# Mutating a minibinder against ribonuclease P protein component 2

The target was ribonuclease P protein component 2 from a Candidatus Woesearchaeota archaeon.

Target sequence: MAAIKALMPSQREKKRYLAFEAIAEKEFANSIMKLVVREITKFLGELGMAKAGIMIIPTQKNNQGILRIDHKHVNEVKAALTLIKEIDNQQVIVRSLGVSGILNKAQVYTR

Starting binder sequence: MDFKELLKFDPDETIEEISKIDPKAGEVFKEGLEKEIPDMNYLLHNIKHNIADMEDKDDKRSFLRIFARVVEAAQ

Predicted starting complex, target first:
Amino acid sequence: MAAIKALMPSQREKKRYLAFEAIAEKEFANSIMKLVVREITKFLGELGMAKAGIMIIPTQKNNQGILRIDHKHVNEVKAALTLIKEIDNQQVIVRSLGVSGILNKAQVYTR
Amino acid sequence: MDFKELLKFDPDETIEEISKIDPKAGEVFKEGLEKEIPDMNYLLHNIKHNIADMEDKDDKRSFLRIFARVVEAAQ
Repeated sequence: MAAIKALMPSQREKKRYLAFEAIAEKEFANSIMKLVVREITKFLGELGMAKAGIMIIPTQKNNQGILRIDHKHVNEVKAALTLIKEIDNQQVIVRSLGVSGILNKAQVYTR
Repeated sequence: MDFKELLKFDPDETIEEISKIDPKAGEVFKEGLEKEIPDMNYLLHNIKHNIADMEDKDDKRSFLRIFARVVEAAQ
């Protein structure tokens, strides 16, 4: 028997969760997420942001974050993170901690 | 971890690693380093860390090509 709905891509979420962290000499007093998203927007532009479907996922640590991204645009967002050189007037390194299609798995990367 | 220790890496070794994945991107990054484009060590360090968590060579190549174009535009 053929599957009644053989095509299920719209039923599988085509999203990825990118966990990242910022490393700097001074601890961040507040979450870096707004500043990171601003820098990504500068790289992608407003149209690119709309296509990427970026959603902020809350995390515990000020220097970490998780973004939900359309799977086709993960590499563009990773590239944007690499371009971030400064947050709060201090040099930073922003790096990926991991990418997963499952939110719970991405959250483990930020623990 | 000392932030300045993260910036102390071998850019030539990193470019060799990149060249094994995408020779054209490796050439662009090598030229950018030789021309002393600002922040090349920082950029290469971040690229190395970001590709380390990728498993698919095609994904790594696509990522590197995006940054090769950024470096070319910075010249």

Every structure and binding outcome described here was predicted by computation, and none was measured.

## 1. Ile47Leu

Binder Ile47, in helix 4, only grazed target Thr82. Mutating it to leucine was a probable impairment of binding, and a large one. No reliable binding pose emerged. So marginal a contact did not explain the loss, though isoleucine's shape may have mattered to the binder's own packing.

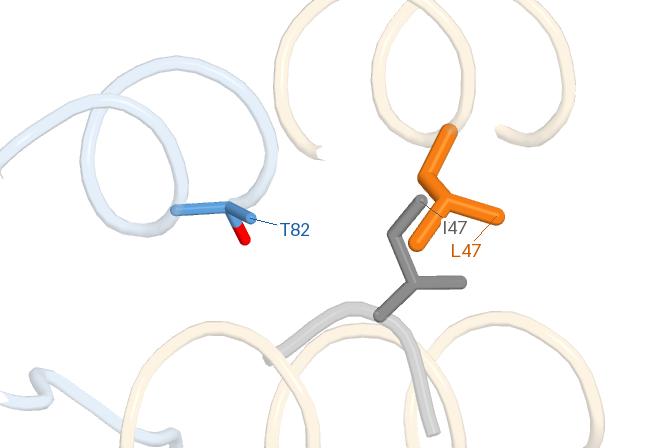
Ile47Leu overlaid on the earlier pose near target Thr82, with the old side chain gray, the new one orange and target residues blue. The close-ups each come from a single predicted structure, whose polar contacts are dashed; a bond that most other predictions lack is treated as absent in the text.

## 2. Leu6Arg

Leu6, in the binder's first helix, rested against target Ile23 and Ile93. With Leu6Arg, the binder was expected to bind far less tightly. It could not be placed with confidence, plausibly because a charged group is costly to bury against two hydrophobic side chains.

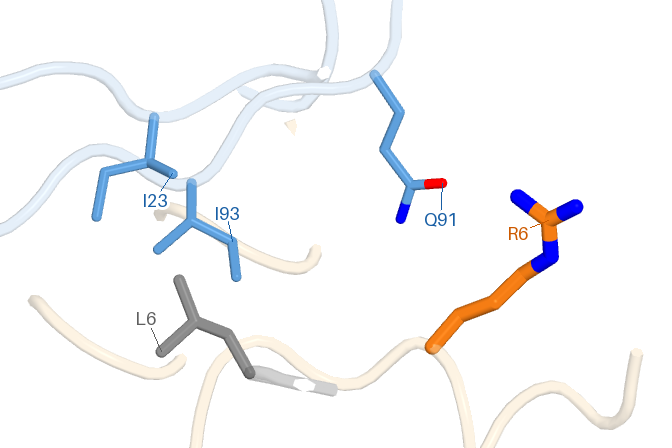
Leu6Arg superimposed on the earlier pose, with target Ile23, Gln91 and Ile93.

## 3. Phe63Tyr

Binder Phe63, in helix 5, lay against target Asn75, Lys78 and Ala79. Tyrosine in its place appeared unfavorable to predicted binding, and the pose became uncertain. Tyrosine adds only a hydroxyl, so the ring's tip may have lacked room or a hydrogen-bond partner for it.

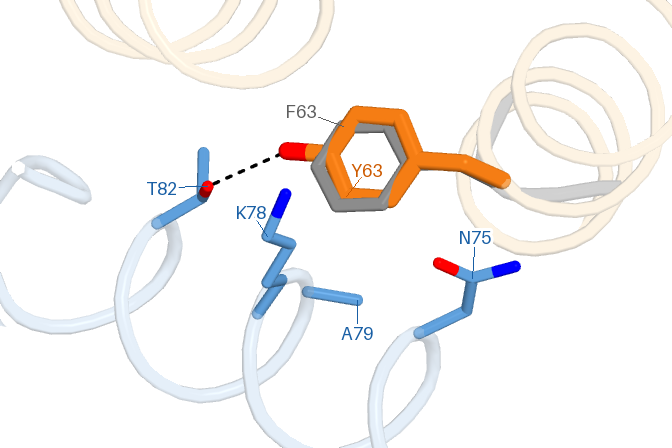
Phe63Tyr with target Asn75, Lys78, Ala79 and Thr82.

## 4. Tyr42Ser

Tyr42, in binder helix 4, contacted target Lys85 and Ile93 and hydrogen-bonded to the backbone of Val92. Tyr42Ser was predicted to impair binding. No dependable pose remained. Serine keeps a hydroxyl, but it was probably too short to reach the same backbone or cover the surface beneath the ring.

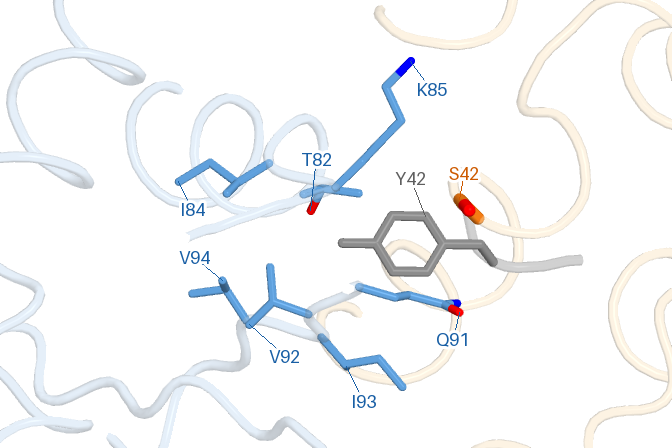
Tyr42Ser among target residues including Lys85, Val92 and Ile93.

## 5. Asn50Ser

Binder Asn50, in helix 4, hydrogen-bonded to target Thr82 and the backbone of Ser96. With serine there, much weaker binding was expected. The prediction settled on no clear arrangement. Asparagine's amide can donate and accept hydrogen bonds through separate atoms, and a shorter hydroxyl likely could not bridge the same partners.

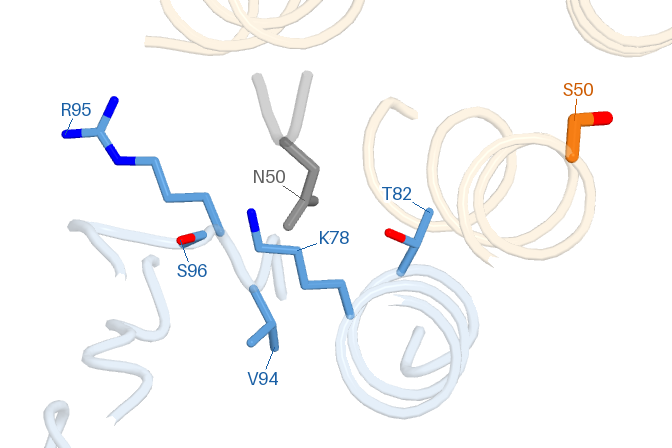
Asn50Ser overlaid on the earlier pose, near target Thr82, Val94, Arg95 and Ser96.

## 6. Phe67Tyr

Phe67, in binder helix 5, sat against Ala79, Thr82 and Leu83 on a target helix. Placed in the working design, Phe67Tyr seemed unfavorable to modelled binding. The binder's position became doubtful, perhaps because this largely nonpolar patch could not accommodate a longer ring system ending in a hydroxyl.

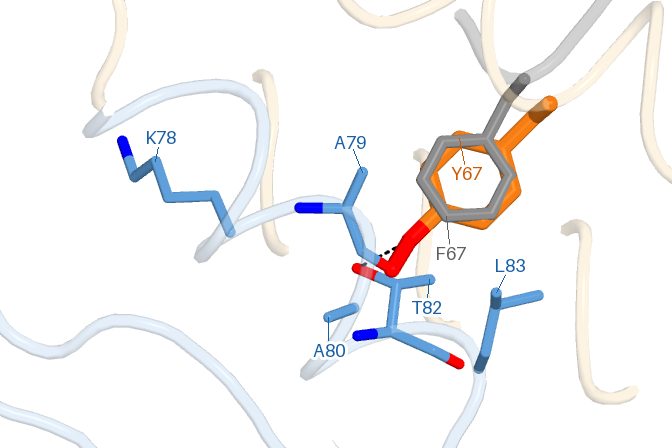
Phe67Tyr facing target Ala79, Thr82 and Leu83.

## 7. Phe63Leu

This candidate put leucine in place of binder Phe63, the ring lying against target Asn75, Lys78 and Ala79. The prediction was a severe impairment, with no trustworthy pose. Hydrophobicity alone was apparently insufficient. Together with the tyrosine result, this suggested a site suited to a broad, flat ring without a polar tip.

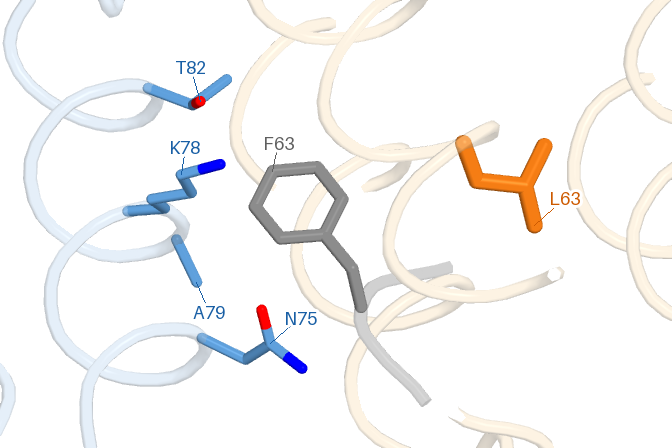
Phe63Leu superimposed on the earlier pose, with target Asn75, Lys78, Ala79 and Thr82.

## 8. Asp59Tyr

Binder Asp59, in helix 5, made only glancing contact with target Asn75. With Asp59Tyr, the binder was expected to hold less tightly, and its placement was unreliable. A bulky ring may have fitted this polar edge poorly, but the contacts offered little explanation. The starting sequence remained the working design.

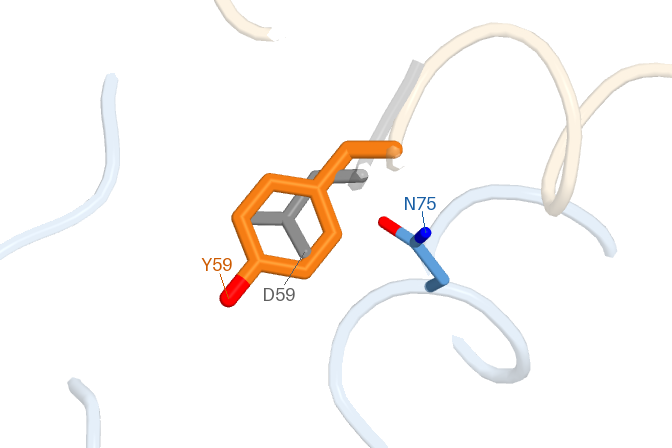
Asp59Tyr beside target Asn75.

## 9. Phe67Ile

Here isoleucine replaced binder Phe67, which had touched target Ala79, Thr82 and Leu83. The mutation appeared strongly favorable to predicted binding and entered the working design.

Ile67 kept Ala79 and Thr82, while binder Val70 took up the contact with Leu83. Binder Phe63 also reached target Thr82, and binder Asp59 gained a hydrogen bond to target Asn75. A smaller hydrophobic residue probably let the whole helix settle more snugly, which would also fit the poor showing of the larger tyrosine.

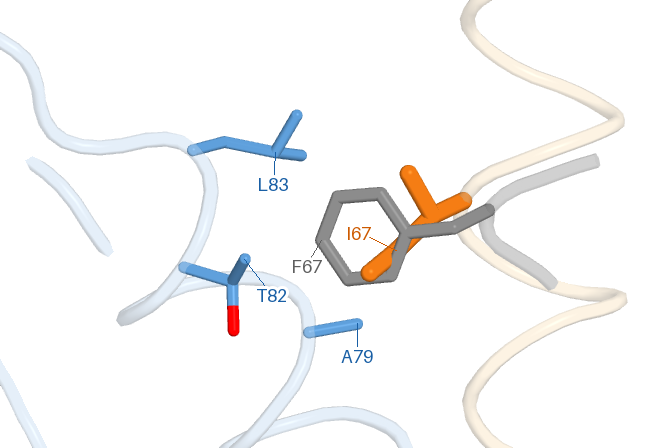
Phe67Ile with target Ala79, Thr82 and Leu83.

## 10. Glu5Lys

Glu5, in binder helix 1, had no persistent contact with the target. Reversing its charge with lysine was predicted to impair binding badly, and no convincing pose was found. Direct contacts did not explain this, though altered charge interactions within the binder were one possibility.

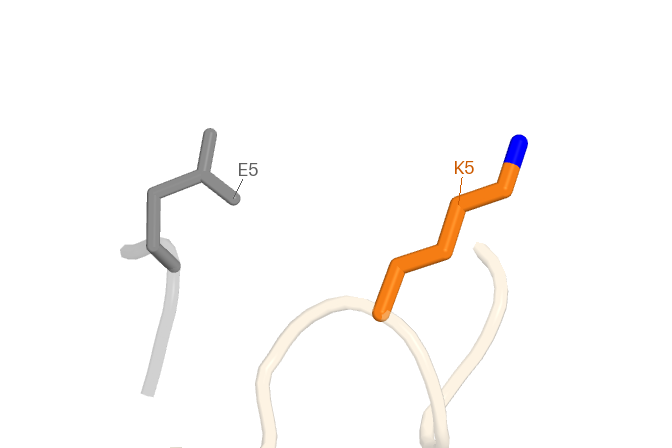
Glu5Lys overlaid on the earlier pose, with no target residue near enough to draw.

## 11. His45Arg

Binder His45, in helix 4, leaned on target Ile93. With His45Arg, the binder was expected to bind more tightly, and the mutation was kept alongside Phe67Ile.

Arg45 only brushed target Gln91 and Ile93, but binder His49, one turn along, now packed against Ile93. The benefit may have come from that local rearrangement, since the arginine itself made no firm contact.

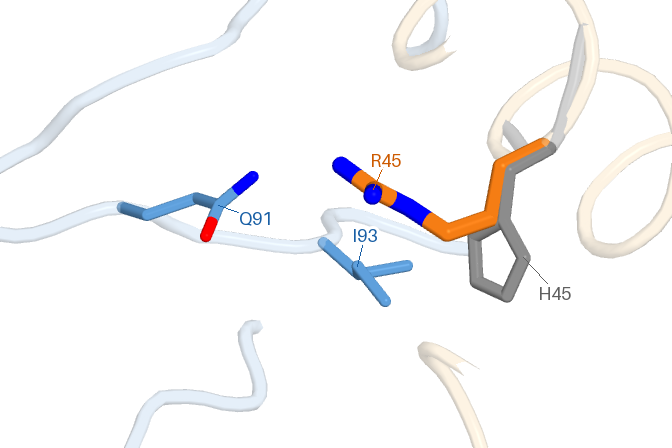
His45Arg near target Gln91 and Ile93.

## 12. Ser62Asp

In the working design, Ser62 of binder helix 5 hydrogen-bonded to target Asn75. Aspartate there seemed favorable to computed binding and was carried forward too.

Asp62 bonded to the same partner. A carboxylate may have accepted a stronger hydrogen bond from the asparagine amide, and negative charge may also have suited the neighborhood of target Lys78.

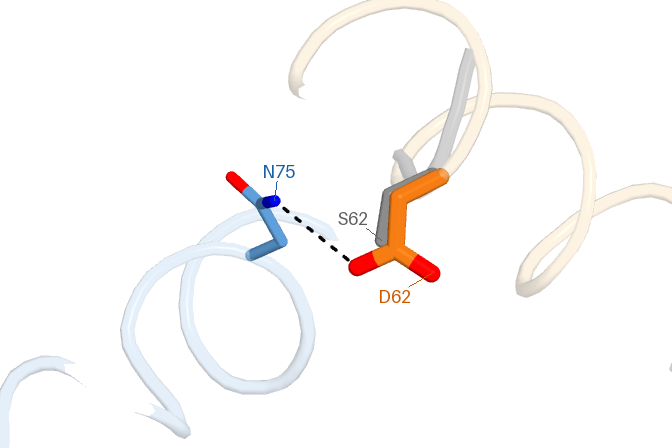
Ser62Asp beside target Asn75.

## 13. His49Glu

Binder His49, in helix 4, rested on target Ile93. His49Glu was a probable wash for binding and was not adopted.

Glu49 retained the Ile93 contact and added a salt bridge to target Arg95, while a backbone hydrogen bond appeared between binder Asn50 and target Lys78. Extra contacts need not bring a net gain: the cost of stripping water from charged groups may have cancelled their attraction.

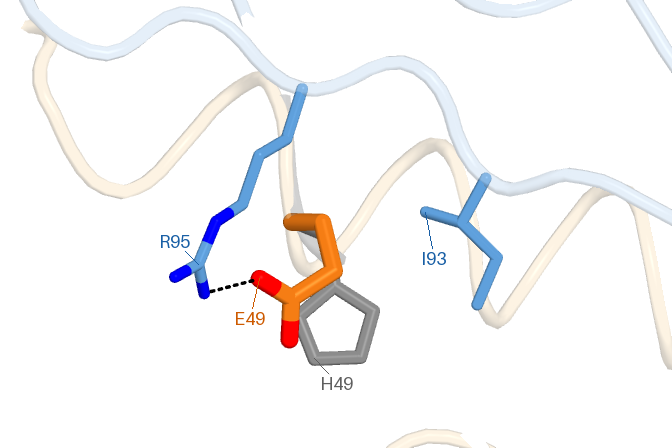
His49Glu with target Ile93 and Arg95.

## 14. Met54Phe

Met54, in the binder loop between helices 4 and 5, lay against target Lys78. With phenylalanine there, binding was expected to be far weaker.

Phe54 found no lasting target contact, the binder shifted, and its Tyr42 lost contact with target Gln91. Flexible methionine could presumably mold itself along the lysine in a way that a rigid ring could not.

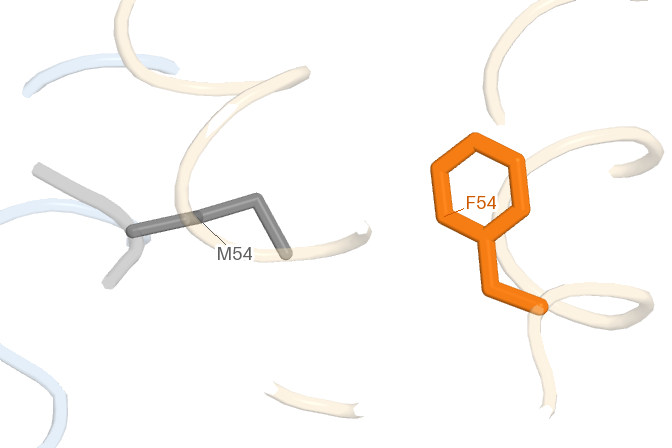
Met54Phe with the old binder overlaid on the new pose and no target residue close enough to draw.

## 15. Asn50Asp

By now binder Asn50 hydrogen-bonded to target Thr82 and the backbones of Val94 and Ser96, and also touched Arg95. Asn50Asp appeared highly unfavorable to predicted binding.

Asp50 kept only the Thr82 bond. Nearby, binder Asp53 lost its salt bridge to target Lys78 and its hydrogen bond to Ser96, and binder Met54 came away from that lysine. Aspartate has nearly asparagine's shape, but its side chain cannot donate to a backbone carbonyl. That deficit likely loosened the surrounding network.

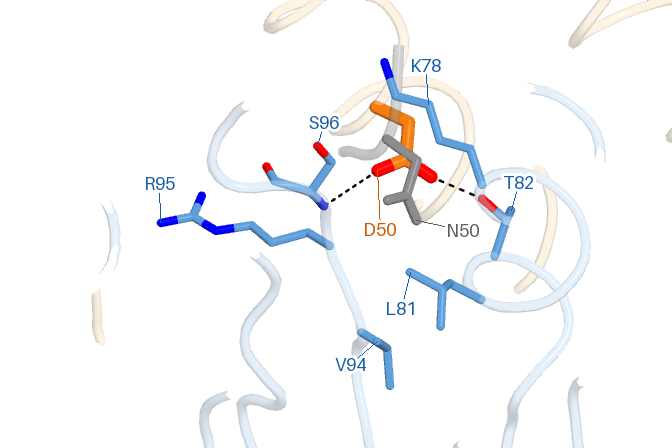
Asn50Asp among target Lys78, Thr82, Val94, Arg95 and Ser96.

## 16. Tyr42His

In the working design, binder Tyr42 hydrogen-bonded to the backbones of target Lys85 and Val92 and lay against Lys85 and Gln91. Histidine in its place was a probable impairment.

His42 still touched Lys85 but bonded to the backbone of target Ile84 instead, and the salt bridge from binder Asp53 to target Lys78 disappeared. Like serine, histidine seemed to lack the reach to span from Lys85 to Val92.

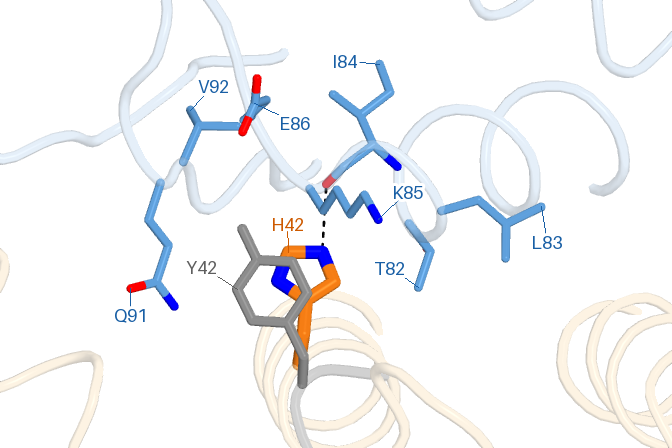
Tyr42His with target Ile84, Lys85, Gln91 and Val92.

## 17. Ile66Val

Binder Ile66, in helix 5, nestled among target Phe43, Asn75, Glu76 and Ala79. With Ile66Val, the binder was expected to bind much less tightly.

Val66 reached only Phe43 and Ala79, and binder Asp62 lost its hydrogen bond to target Asn75. Removing a single carbon apparently left the site underfilled and unsettled the neighboring polar contact.

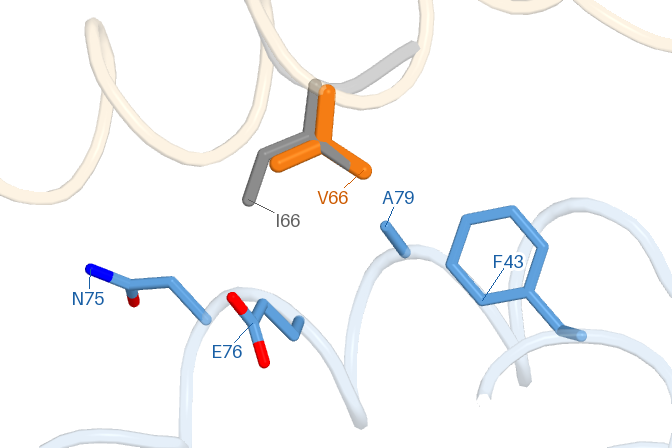
Ile66Val with target Phe43, Asn75, Glu76 and Ala79.

## 18. Asn50Tyr

This candidate substituted tyrosine for binder Asn50, which linked target Thr82 to the backbone at Val94 and Ser96. The mutation seemed very unfavorable to modelled binding and left no credible pose. The ring was probably too large for the space. With serine and aspartate also faring badly, both the amide's size and its bonding pattern appeared to matter.

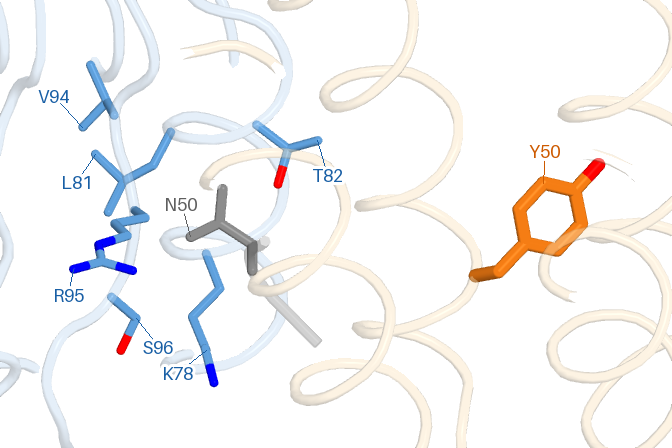
Asn50Tyr superimposed on the earlier pose, near target Thr82, Val94, Arg95 and Ser96.

## 19. His49Phe

Phenylalanine replaced binder His49, the residue resting on target Ile93. A large impairment was predicted, and the binder could not be positioned reliably. The Ile93 contact alone did not explain this. Since glutamate was tolerated, the position may have needed a polar group beside target Arg95.

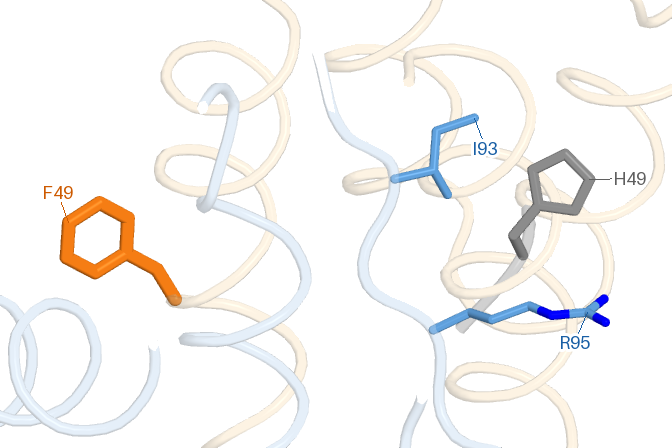
His49Phe overlaid on the earlier pose, with target Ile93 and Arg95.

## The resulting design

The best design was candidate 12, carrying Phe67Ile, His45Arg and Ser62Asp. It was predicted to bind far better than the starting design, with a confidently modelled interface.

Final binder sequence: MDFKELLKFDPDETIEEISKIDPKAGEVFKEGLEKEIPDMNYLLRNIKHNIADMEDKDDKRDFLRIIARVVEAAQ

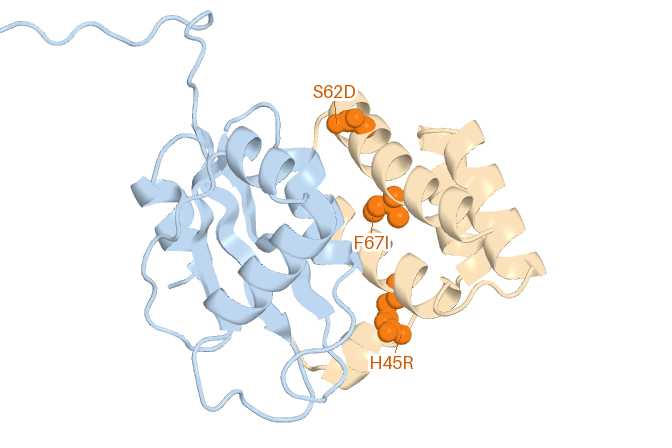
The whole final complex, with the target pale blue, the binder pale orange and the side chains from His45Arg, Ser62Asp and Phe67Ile as orange spheres.

## What this target wants from a binder

Along the target helix from Asn75 to Leu83, the predictions favored closely sized hydrophobic residues on the binder: phenylalanine at 63 and isoleucine at 66 and 67, with Val70 covering target Phe43 and Leu83. At the polar end, binder Asp59 and Asp62 supplied hydrogen-bond acceptors for target Asn75.

Between that helix and the target's strand, they favored side chains that could bond to the target's backbone, especially a long tyrosine at binder position 42 and an asparagine amide at 50. Binder Asp53 and a flexible Met54 engaged target Lys78. Near target Ile93, the preferred binder residues were a hydrophobic leucine at 6, arginine at 45 and a polar histidine or glutamate at 49. Binder Phe3, Asp39 and Asn46 added packing, a salt bridge and backbone hydrogen bonds respectively, though no mutation tested them.

The predictions argued against tyrosine at binder positions 59, 63 or 67, phenylalanine at 49 or 54, arginine at 6, smaller residues at 42, 63 or 66, and every replacement tried for Asn50. They also favored keeping Glu5 and Ile47, so a residue with little or no target contact was not necessarily free to change.